The starting design is an antibody Fv modelled against a tRNA-binding domain protein from Eubacteriales, its loops lying across a lysine-rich stretch of the target.

Target sequence: MIQEIDELLTSDKIIVGEIIATEKHPDAEKLTICTVNVGQEEPLQIVCGAKNVAPNLKVPVALHGAKLPGGKKIKKGKLRGVLSNGMICAQDELGFERDIEGIWVLDSGMEIGKPVPYKELPREEDAE

Starting design: VH: QITLKESGPTLVKPTQTLTLTCTFSGFSFISETDLLSWIRQPPGKALEWLASIYYDDFTRNNPSLKSRLTVTKDTSKNQVVLTMTNMDPVDTATYYCARSEDSPSSQGAFDIWGQGTLVTVSS VL: DIQMTQSPSSLSTSVGDRVTITCRASQDIDDFLAWYQQKPGKAPKLLIYAADDLESGVASRFSGSGSGTDFTFTISSLQPEDVATYFCQQSLGLPWTFGQGTKLEIK

Backbone model:
């Protein structure tokens, strides 16, 4: 729903982050432990299963307490024994049509810590 | 619908090795967070987590039981197998197979359980 | 190991009464706590996960609250089918551990 996406993208809990470091999960081959700068005093540790995670990517971060389209509530917790404080989002997890496999890589110029600027991102309805 | 069913011997003598099988159906067991666990309950006592196995054969064992426990799986048969060596009368318990997702969405809670099987260890 | 201590160990009350059971962890477990119901001869059934999230298909009279070390499980209006043993489980640290249980009976 376009209105739900608009409300999400003005939420203080769905924000632009930058992956600053990655390391392999000690107990899972498909998981990556990401260190993510979200504009706060300390970066967040977020465990991610996407293959395209890499340092220096700007990405949408759903913080603890964020509510996604479809009603999914994001919580801090453990993923195979490693704490994950939030979620790095794919396009379809935020209600957009997926044209990138894995996490959504945002424009490198986007400002860390600000709400994701959905009006500057490609949307299916905008293409009409 | 997801189901789990434990099978194996109901009577074991002290020092023998116990082998229990959990047969599962209704879920794929292919996600990095899918987890099957063995949990036991001595009569009238608290539940005790024994061991767990992930889809990629990574395992976790309760350190209090150290090397007595081995968990393996055979995905082609939809089975997870617990082997527990050197059984003792204090190991008499109902043994359960249980499923969880080791992820923030459930915090590792066990949402599906088998019916359990009572194993008695006596001389 | 993280110890889980429940109170009371048993409880006898009337249909329609409010039931409160507590669980205390020996160290801070944030909200990594689940509540289970177990009827005699049956496997446990998950009721509450993440301290206060109701499992799908579970009646709304069941609820949980708390974080850190002190947790509460509540049945708002006891029903005859709620006769069971109830226990908590922490999932923060290995080994995962369970409370000793609270046996609930109807007068």
């Amino acid at each position: 729903m376009i209105q739900e996406i608009d409300e999400l993208l003005t939420s203080d809990k769905i924000i632009v982050g930058e992956i600053i470091a990655t390391e392999k999960h000690p107990d899972a081959e498909k998981l990556t432990i990401c260190t993510v700068n979200v504009g706060q005093e300390e970066p967040l540790q977020i465990v991610c299963g996407a293959k395209n995670v890499a340092p220096n990517l700007k990405v949408p971060v759903a913080l603890h307490g964020a509510k996604l389209p479809g009603g999914k509530k994001i919580k801090k917790g453990k993923l195979r024994g490693v704490l994950s404080n939030g979620m790095i989002c794919a396009q379809d997890e935020l209600g957009f049509e997926r044209d990138i496999e894995g996490i959504w890589v945002l424009d490198s110029g986007m400002e860390i810590g600000k709400p994701v600027p959905y009006k500057e991102l490609p949307r299916e309805e905008d293409a009409e | 619908q997801i189901t789990l069913k434990e099978s194996g011997p109901t009577l074991v003598k002290p020092t023998q090795t116990l082998t229990l099988t959990c047969t599962f159906s209704g879920f794929s067991f292919i996600s990095e967070t899918d987890l099957l666990s063995w949990i036991r309950q001595p009569p009238g006592k608290a539940l005790e987590w024994l061991a767990s196995i992930y889809y990629d054969d990574f395992t976790r064992n309760n350190p209090s039981l150290k090397s007595r426990l081995t968990v393996t799986k055979d995905t082609s048969k939809n089975q997870v197998v617990l082997t527990m060596t050197n059984m003792d009368p204090v190991d008499t318990a109902t043994y359960y197979c249980a499923r969880s997702e080791d992820s923030p969405s459930s915090q590792g809670a066990f949402d599906i359980w088998g019916q359990g099987t009572l194993v008695t260890v006596s001389s | 190991d993280i110890q889980m201590t429940q109170s009371p160990s048993s409880l006898s009350t009337s249909v329609g009464d409010r039931v409160t059971i507590t669980c205390r962890a020996s160290q801070d477990i944030d909200d990594f706590l689940a509540w289970y119901q177990q009827k005699p001869g049956k496997a446990p059934k998950l009721l509450i996960y993440a301290a206060d999230d109701l499992e799908s298909g579970v009646a709304s009279r069941f609820s949980g609250s708390g974080s850190g070390t002190d947790f509460t499980f509540t049945i708002s209006s006891l029903q005859p089918e709620d006769v069971a043993t109830y226990f908590c489980q922490q999932s923060l640290g290995l080994p995962w551990t369970f409370g000793q249980g609270t046996k609930l009976e109807i007068k």

Binder residues are marked HC (heavy chain) or LC (light chain) and numbered sequentially along each chain; unmarked residues are the target's. All structures and changes in binding are computed, and none is confirmed by measurement.

HC Glu32, HC Tyr54, HC Asp56, HC Arg60 and HC Asp102 surround the target's Arg80. LC Asp30 and LC Asp53 form salt bridges with Lys76 and Lys75 respectively, while LC Phe32 rests on Gly77 and Lys78. This design is our first template, and any variant that improves on the template replaces it.

With HC S28P, T33F and S105I, does the antibody bind more or less avidly?

Prediction: More avidly, so all three mutations carry forward. HC Ser105 has no steady partner, whereas isoleucine lays a nonpolar side chain against Lys72 and Ile74. HC Phe33 touches Leu79, as threonine does, and HC position 28 stays out of contact. The added packing may help, but no mutation is tested alone.

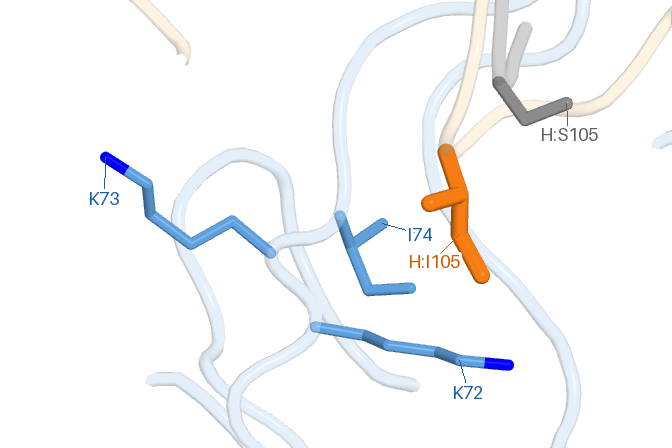
HC S105I beside Lys72, Lys73 and Ile74, with the old side chain gray, the new one orange and target residues blue. In every panel, a dashed line is a polar contact in that particular model; the description keeps to bonds found in a majority of the models.

Would you class HC F58E with LC D52A as affinity-enhancing, affinity-reducing or neutral?

Prediction: Affinity-reducing. HC Phe58 spans Asp27 and Arg80; glutamate keeps only Arg80, and its charge may suit Asp27 poorly. Alanine removes the salt bridge from LC Asp52 to Lys75. Either loss could matter.

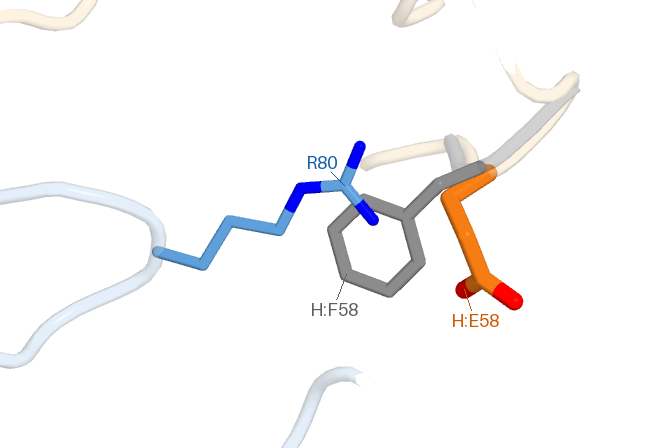
HC F58E near Arg80, with the old binder laid onto the new pose.

Would you keep or drop HC S103I with Q107Y?

Prediction: Drop it; binding suffers greatly. HC Ile103 meets Gly77, which serine only grazes, but HC Tyr107 trades glutamine's hydrogen bond to the Lys76 backbone for contact with Lys75. The binder shifts and LC Asp30 loses its salt bridge, suggesting that the extra bulk fits badly.

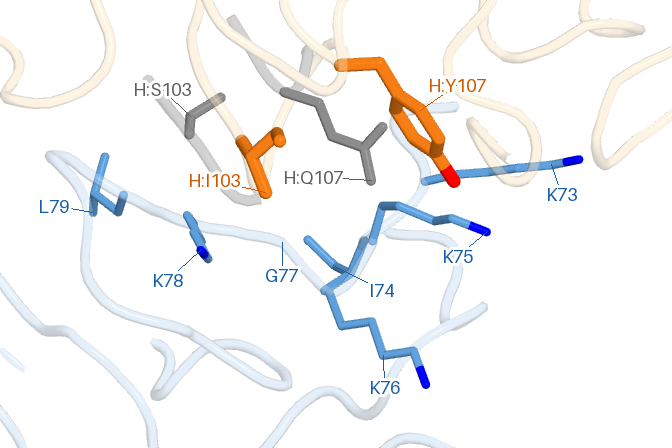
HC S103I and Q107Y along the stretch from Lys73 to Leu79.

Is LC D31E neutral as far as binding goes?

Prediction: No, it is beneficial, and it joins the template. Aspartate hardly reaches His64 and Lys75, while glutamate hydrogen-bonds to the first and lies against the second. The charge is unchanged, so one extra methylene of reach probably explains the gain.

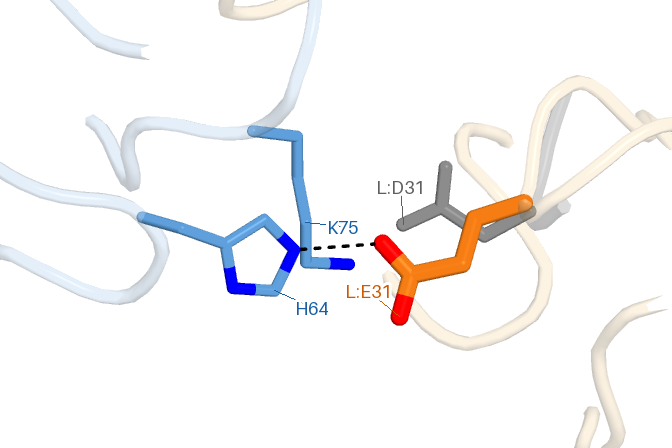
LC D31E with His64 and Lys75.

Does HC F58D with LC E31N bind more or less avidly than the template?

Prediction: Less avidly. HC Asp58 gains a salt bridge to Arg80 but gives up the ring's packing against Asp27 and Arg80. LC Asn31, shorter and uncharged, loses His64 and Lys75. One new ion pair apparently cannot repay these losses.

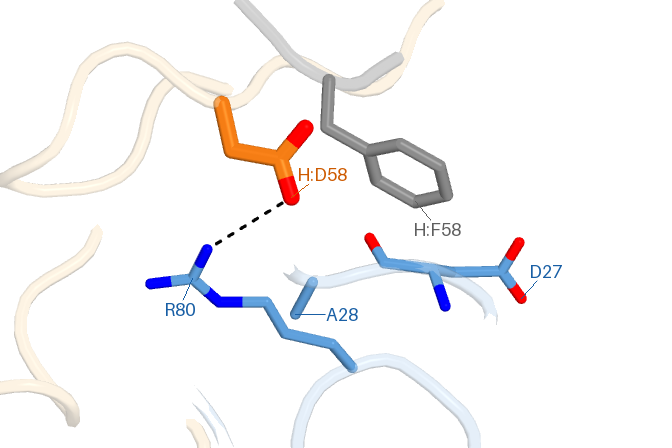
HC F58D with Asp27, Ala28 and Arg80.

How would you classify the effect of LC D53S on affinity?

Prediction: Affinity-enhancing, and it carries forward. Serine gives up aspartate's salt bridges to Lys73 and Lys75 and finds no lasting partner. HC Pro104 gains contact with Met87, but the contacts do not readily explain the improvement.

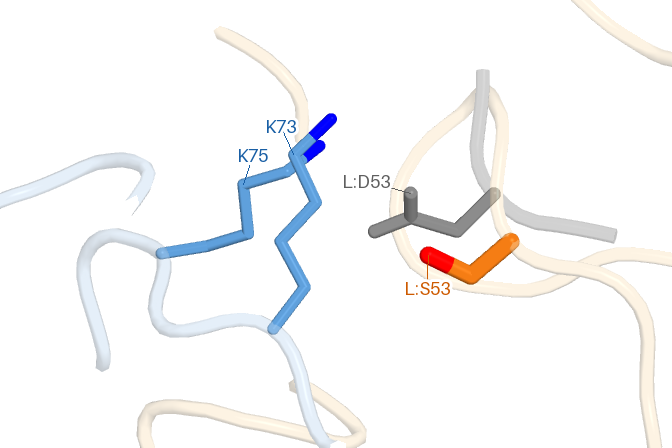
LC D53S with Lys73 and Lys75.

Is HC R60Q with LC E31R worth keeping?

Prediction: Drop it; binding suffers severely. In the template, HC Arg60 bonds to the Arg80 backbone and LC Glu31 engages His64 and Lys75. An arginine near Lys75 plausibly brings repulsion, but the variant cannot be placed reliably, so its contacts are unknown.

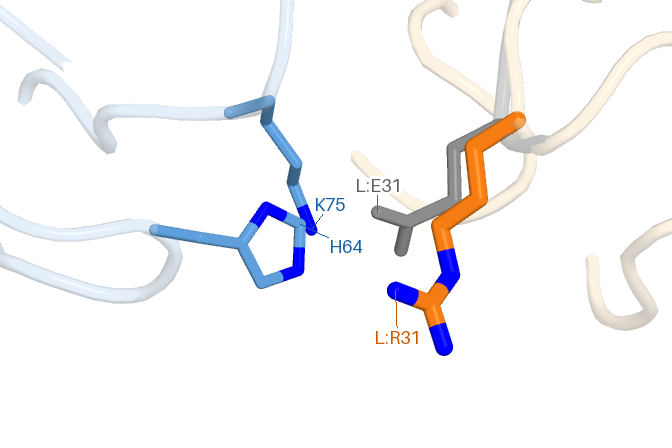
LC E31R with His64 and Lys75.

Is HC F33T with D102E a neutral change?

Prediction: No, it is beneficial, and both enter the template. The restored HC Thr33 touches Leu31 and Leu79, where phenylalanine meets only Leu79. HC Glu102 turns aspartate's glancing contact into a hydrogen bond with the Arg80 backbone, and HC Glu32 gains a backbone hydrogen bond and a salt bridge to Arg80. A closer fit there seems likely, though the credit cannot be divided.

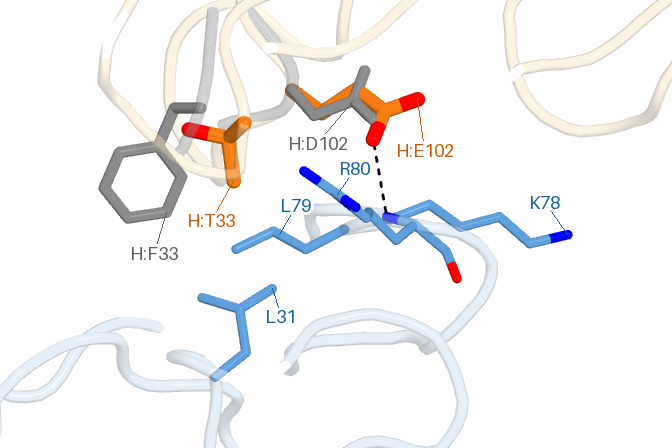
HC F33T and D102E with Leu31, Lys78, Leu79 and Arg80.

Do HC Y54F, D56T and I105R make binding more or less avid?

Prediction: Far less avid. HC Phe54 lies against Arg80 as tyrosine does, but HC Thr56 forfeits aspartate's salt bridge to it. HC Arg105 leaves Lys72 and Ile74 for Met87 and an ion pair with Glu93. Two hydrogen bonds to Arg80 also disappear, so a loosened hold there may contribute.

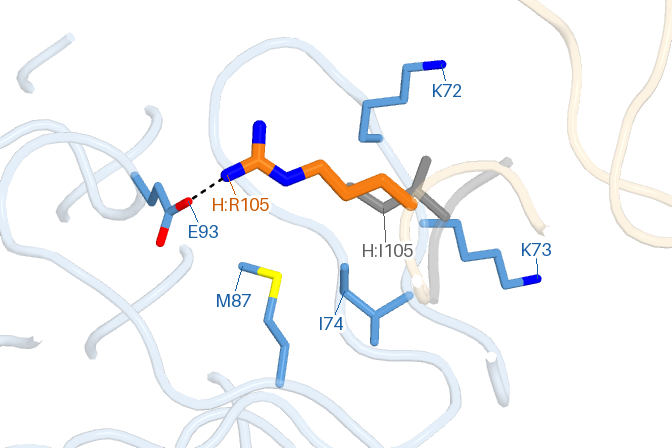
HC I105R with Lys72, Ile74, Met87 and Glu93.

Taken together, are HC E32Q, P104V and I105E affinity-enhancing, affinity-reducing or neutral?

Prediction: About neutral, so the template stands. HC Gln32 exchanges the Arg80 salt bridge for hydrogen bonds to the Glu29 and Lys30 backbones. HC Val104 keeps proline's backbone bond to Lys75 and packs more widely, while HC Glu105 retains Lys72 but loses Ile74. Gains and losses may cancel in this round.

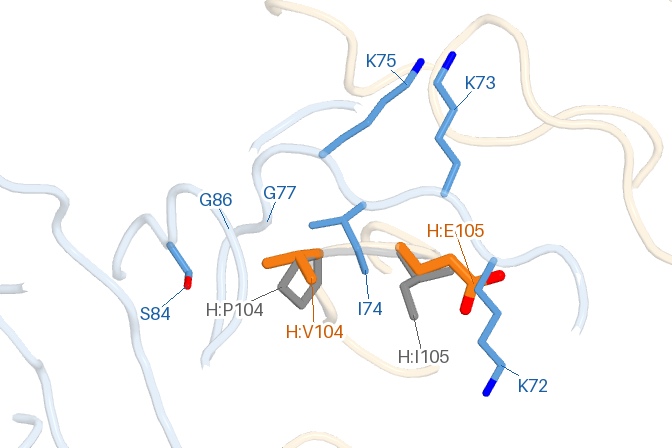
HC P104V and I105E with Lys72, Ile74, Lys75 and Ser84.

Would you keep LC F32H or drop it?

Prediction: Drop it; binding suffers greatly. Phenylalanine covers Lys76, Gly77 and Lys78, whereas histidine rests only on Gly77 and bonds to the Lys76 backbone. LC Asp30 also loses its salt bridge, and LC Glu31 its bond to His64. The larger, nonpolar ring appears to seat this loop better.

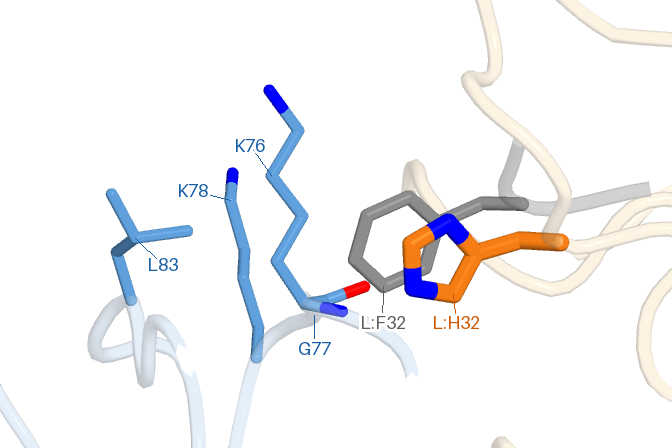
LC F32H with Lys76, Gly77, Lys78 and Leu83.

Is combining HC D56Q and P104L with LC F32V neutral for binding?

Prediction: No, it is detrimental. HC Leu104 touches more of the target than proline, including Ile74 and Met87. However, HC Gln56 swaps the Arg80 salt bridge for contact with Lys30, and LC Val32 only brushes the surface that phenylalanine covers. Those losses seem to outweigh the added packing.

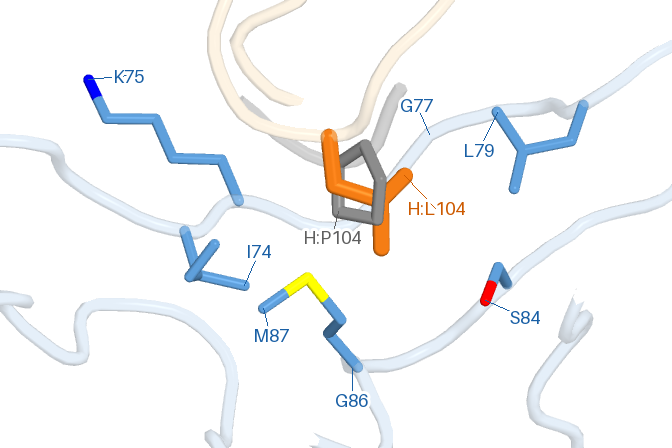
HC P104L with Ile74, Lys75, Leu79 and Met87.

Does HC Y54Q bind more or less avidly than the template?

Prediction: About equally avidly, and the template stays. Glutamine replaces the ring's packing against Arg80 with a hydrogen bond. That may compensate as HC Glu32 loses its bonds to Arg80 and HC Thr33 leaves Leu79.

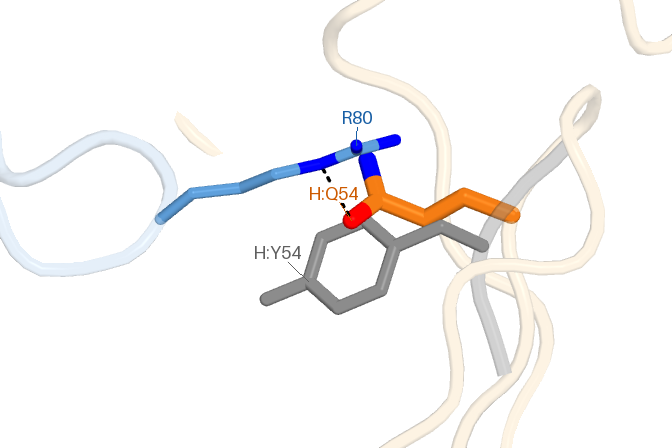
HC Y54Q beside Arg80.

How would you classify the effect of HC F58R, S103M and P104I on affinity?

Prediction: Strongly affinity-reducing. HC Arg58 pairs with Asp27 but loses the ring's contact with Arg80, whose charge it shares. HC Met103 loses even serine's faint contacts. HC Ile104 reaches Ile74 and Met87 but lacks proline's backbone bond to Lys75. Any of these could contribute.

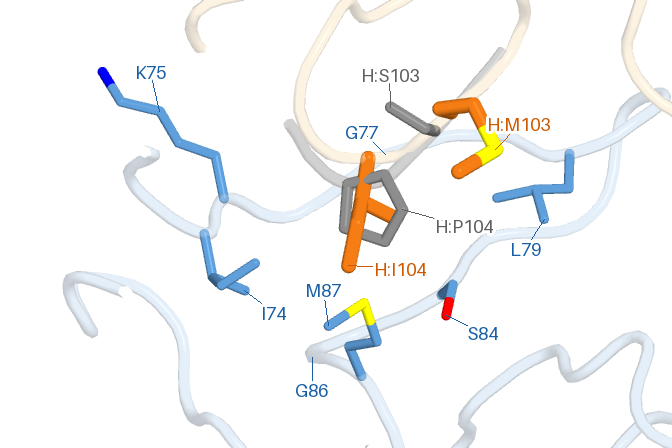
HC P104I and S103M with Ile74, Lys75, Gly77 and Met87.

Should we keep or drop HC T33S and P104G with LC F32W?

Prediction: Drop it; binding suffers badly. LC Trp32 retains phenylalanine's contacts and adds Leu83. But HC Ser33 loses threonine's packing against Leu31 and Leu79, and HC Gly104 keeps the Lys75 bond while leaving Gly86. Lost packing and a floppier loop are plausible causes; tryptophan's own effect is unresolved.

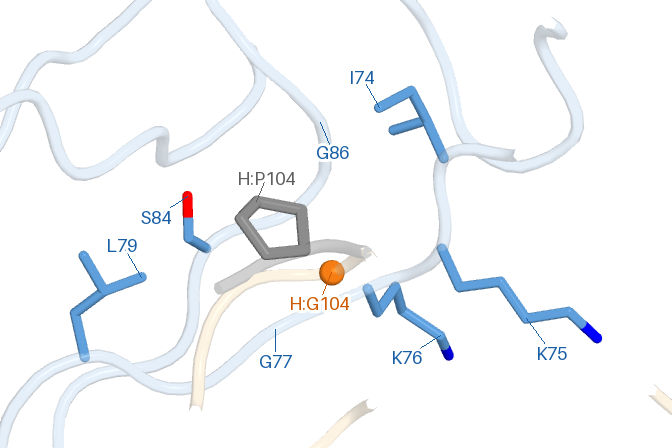
HC P104G with Ile74, Lys75, Ser84 and Gly86.

The best design is the template from round eight, predicted to bind far better than the start. It carries HC S28P, D102E and S105I with LC D31E and D53S.

Final design: VH: QITLKESGPTLVKPTQTLTLTCTFSGFPFISETDLLSWIRQPPGKALEWLASIYYDDFTRNNPSLKSRLTVTKDTSKNQVVLTMTNMDPVDTATYYCARSEESPISQGAFDIWGQGTLVTVSS VL: DIQMTQSPSSLSTSVGDRVTITCRASQDIDEFLAWYQQKPGKAPKLLIYAADSLESGVASRFSGSGSGTDFTFTISSLQPEDVATYFCQQSLGLPWTFGQGTKLEIK

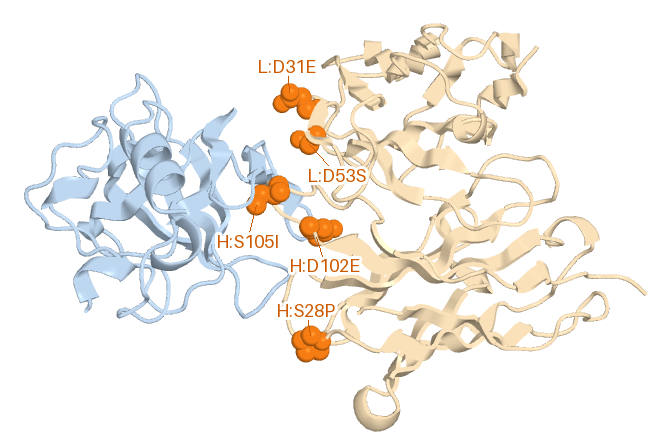
The final complex, with the target pale blue, the binder pale orange and side chains that differ from the start as orange spheres.

What, then, does this target want? The predictions favor enclosing Arg80 with the acidic HC Glu32, HC Asp56 and HC Glu102, the ring of HC Phe58 and a hydrogen bond from HC Arg60, with either tyrosine or glutamine at HC position 54. Along the lysine-rich stretch, they favor nonpolar packing from LC Phe32 and perhaps HC Ile105, hydrogen bonds to the backbone from HC Pro104 and HC Gln107, and acids at LC positions 30, 31 and 52. Single mutations give the clearest support to LC Glu31, LC Phe32 and LC Ser53.

The predictions disfavor histidine at LC position 32 and, on the evidence of combined mutations, new arginines facing this basic surface or extra bulk at HC positions 103 and 107. They also caution against trading established packing or backbone bonds for an extra salt bridge.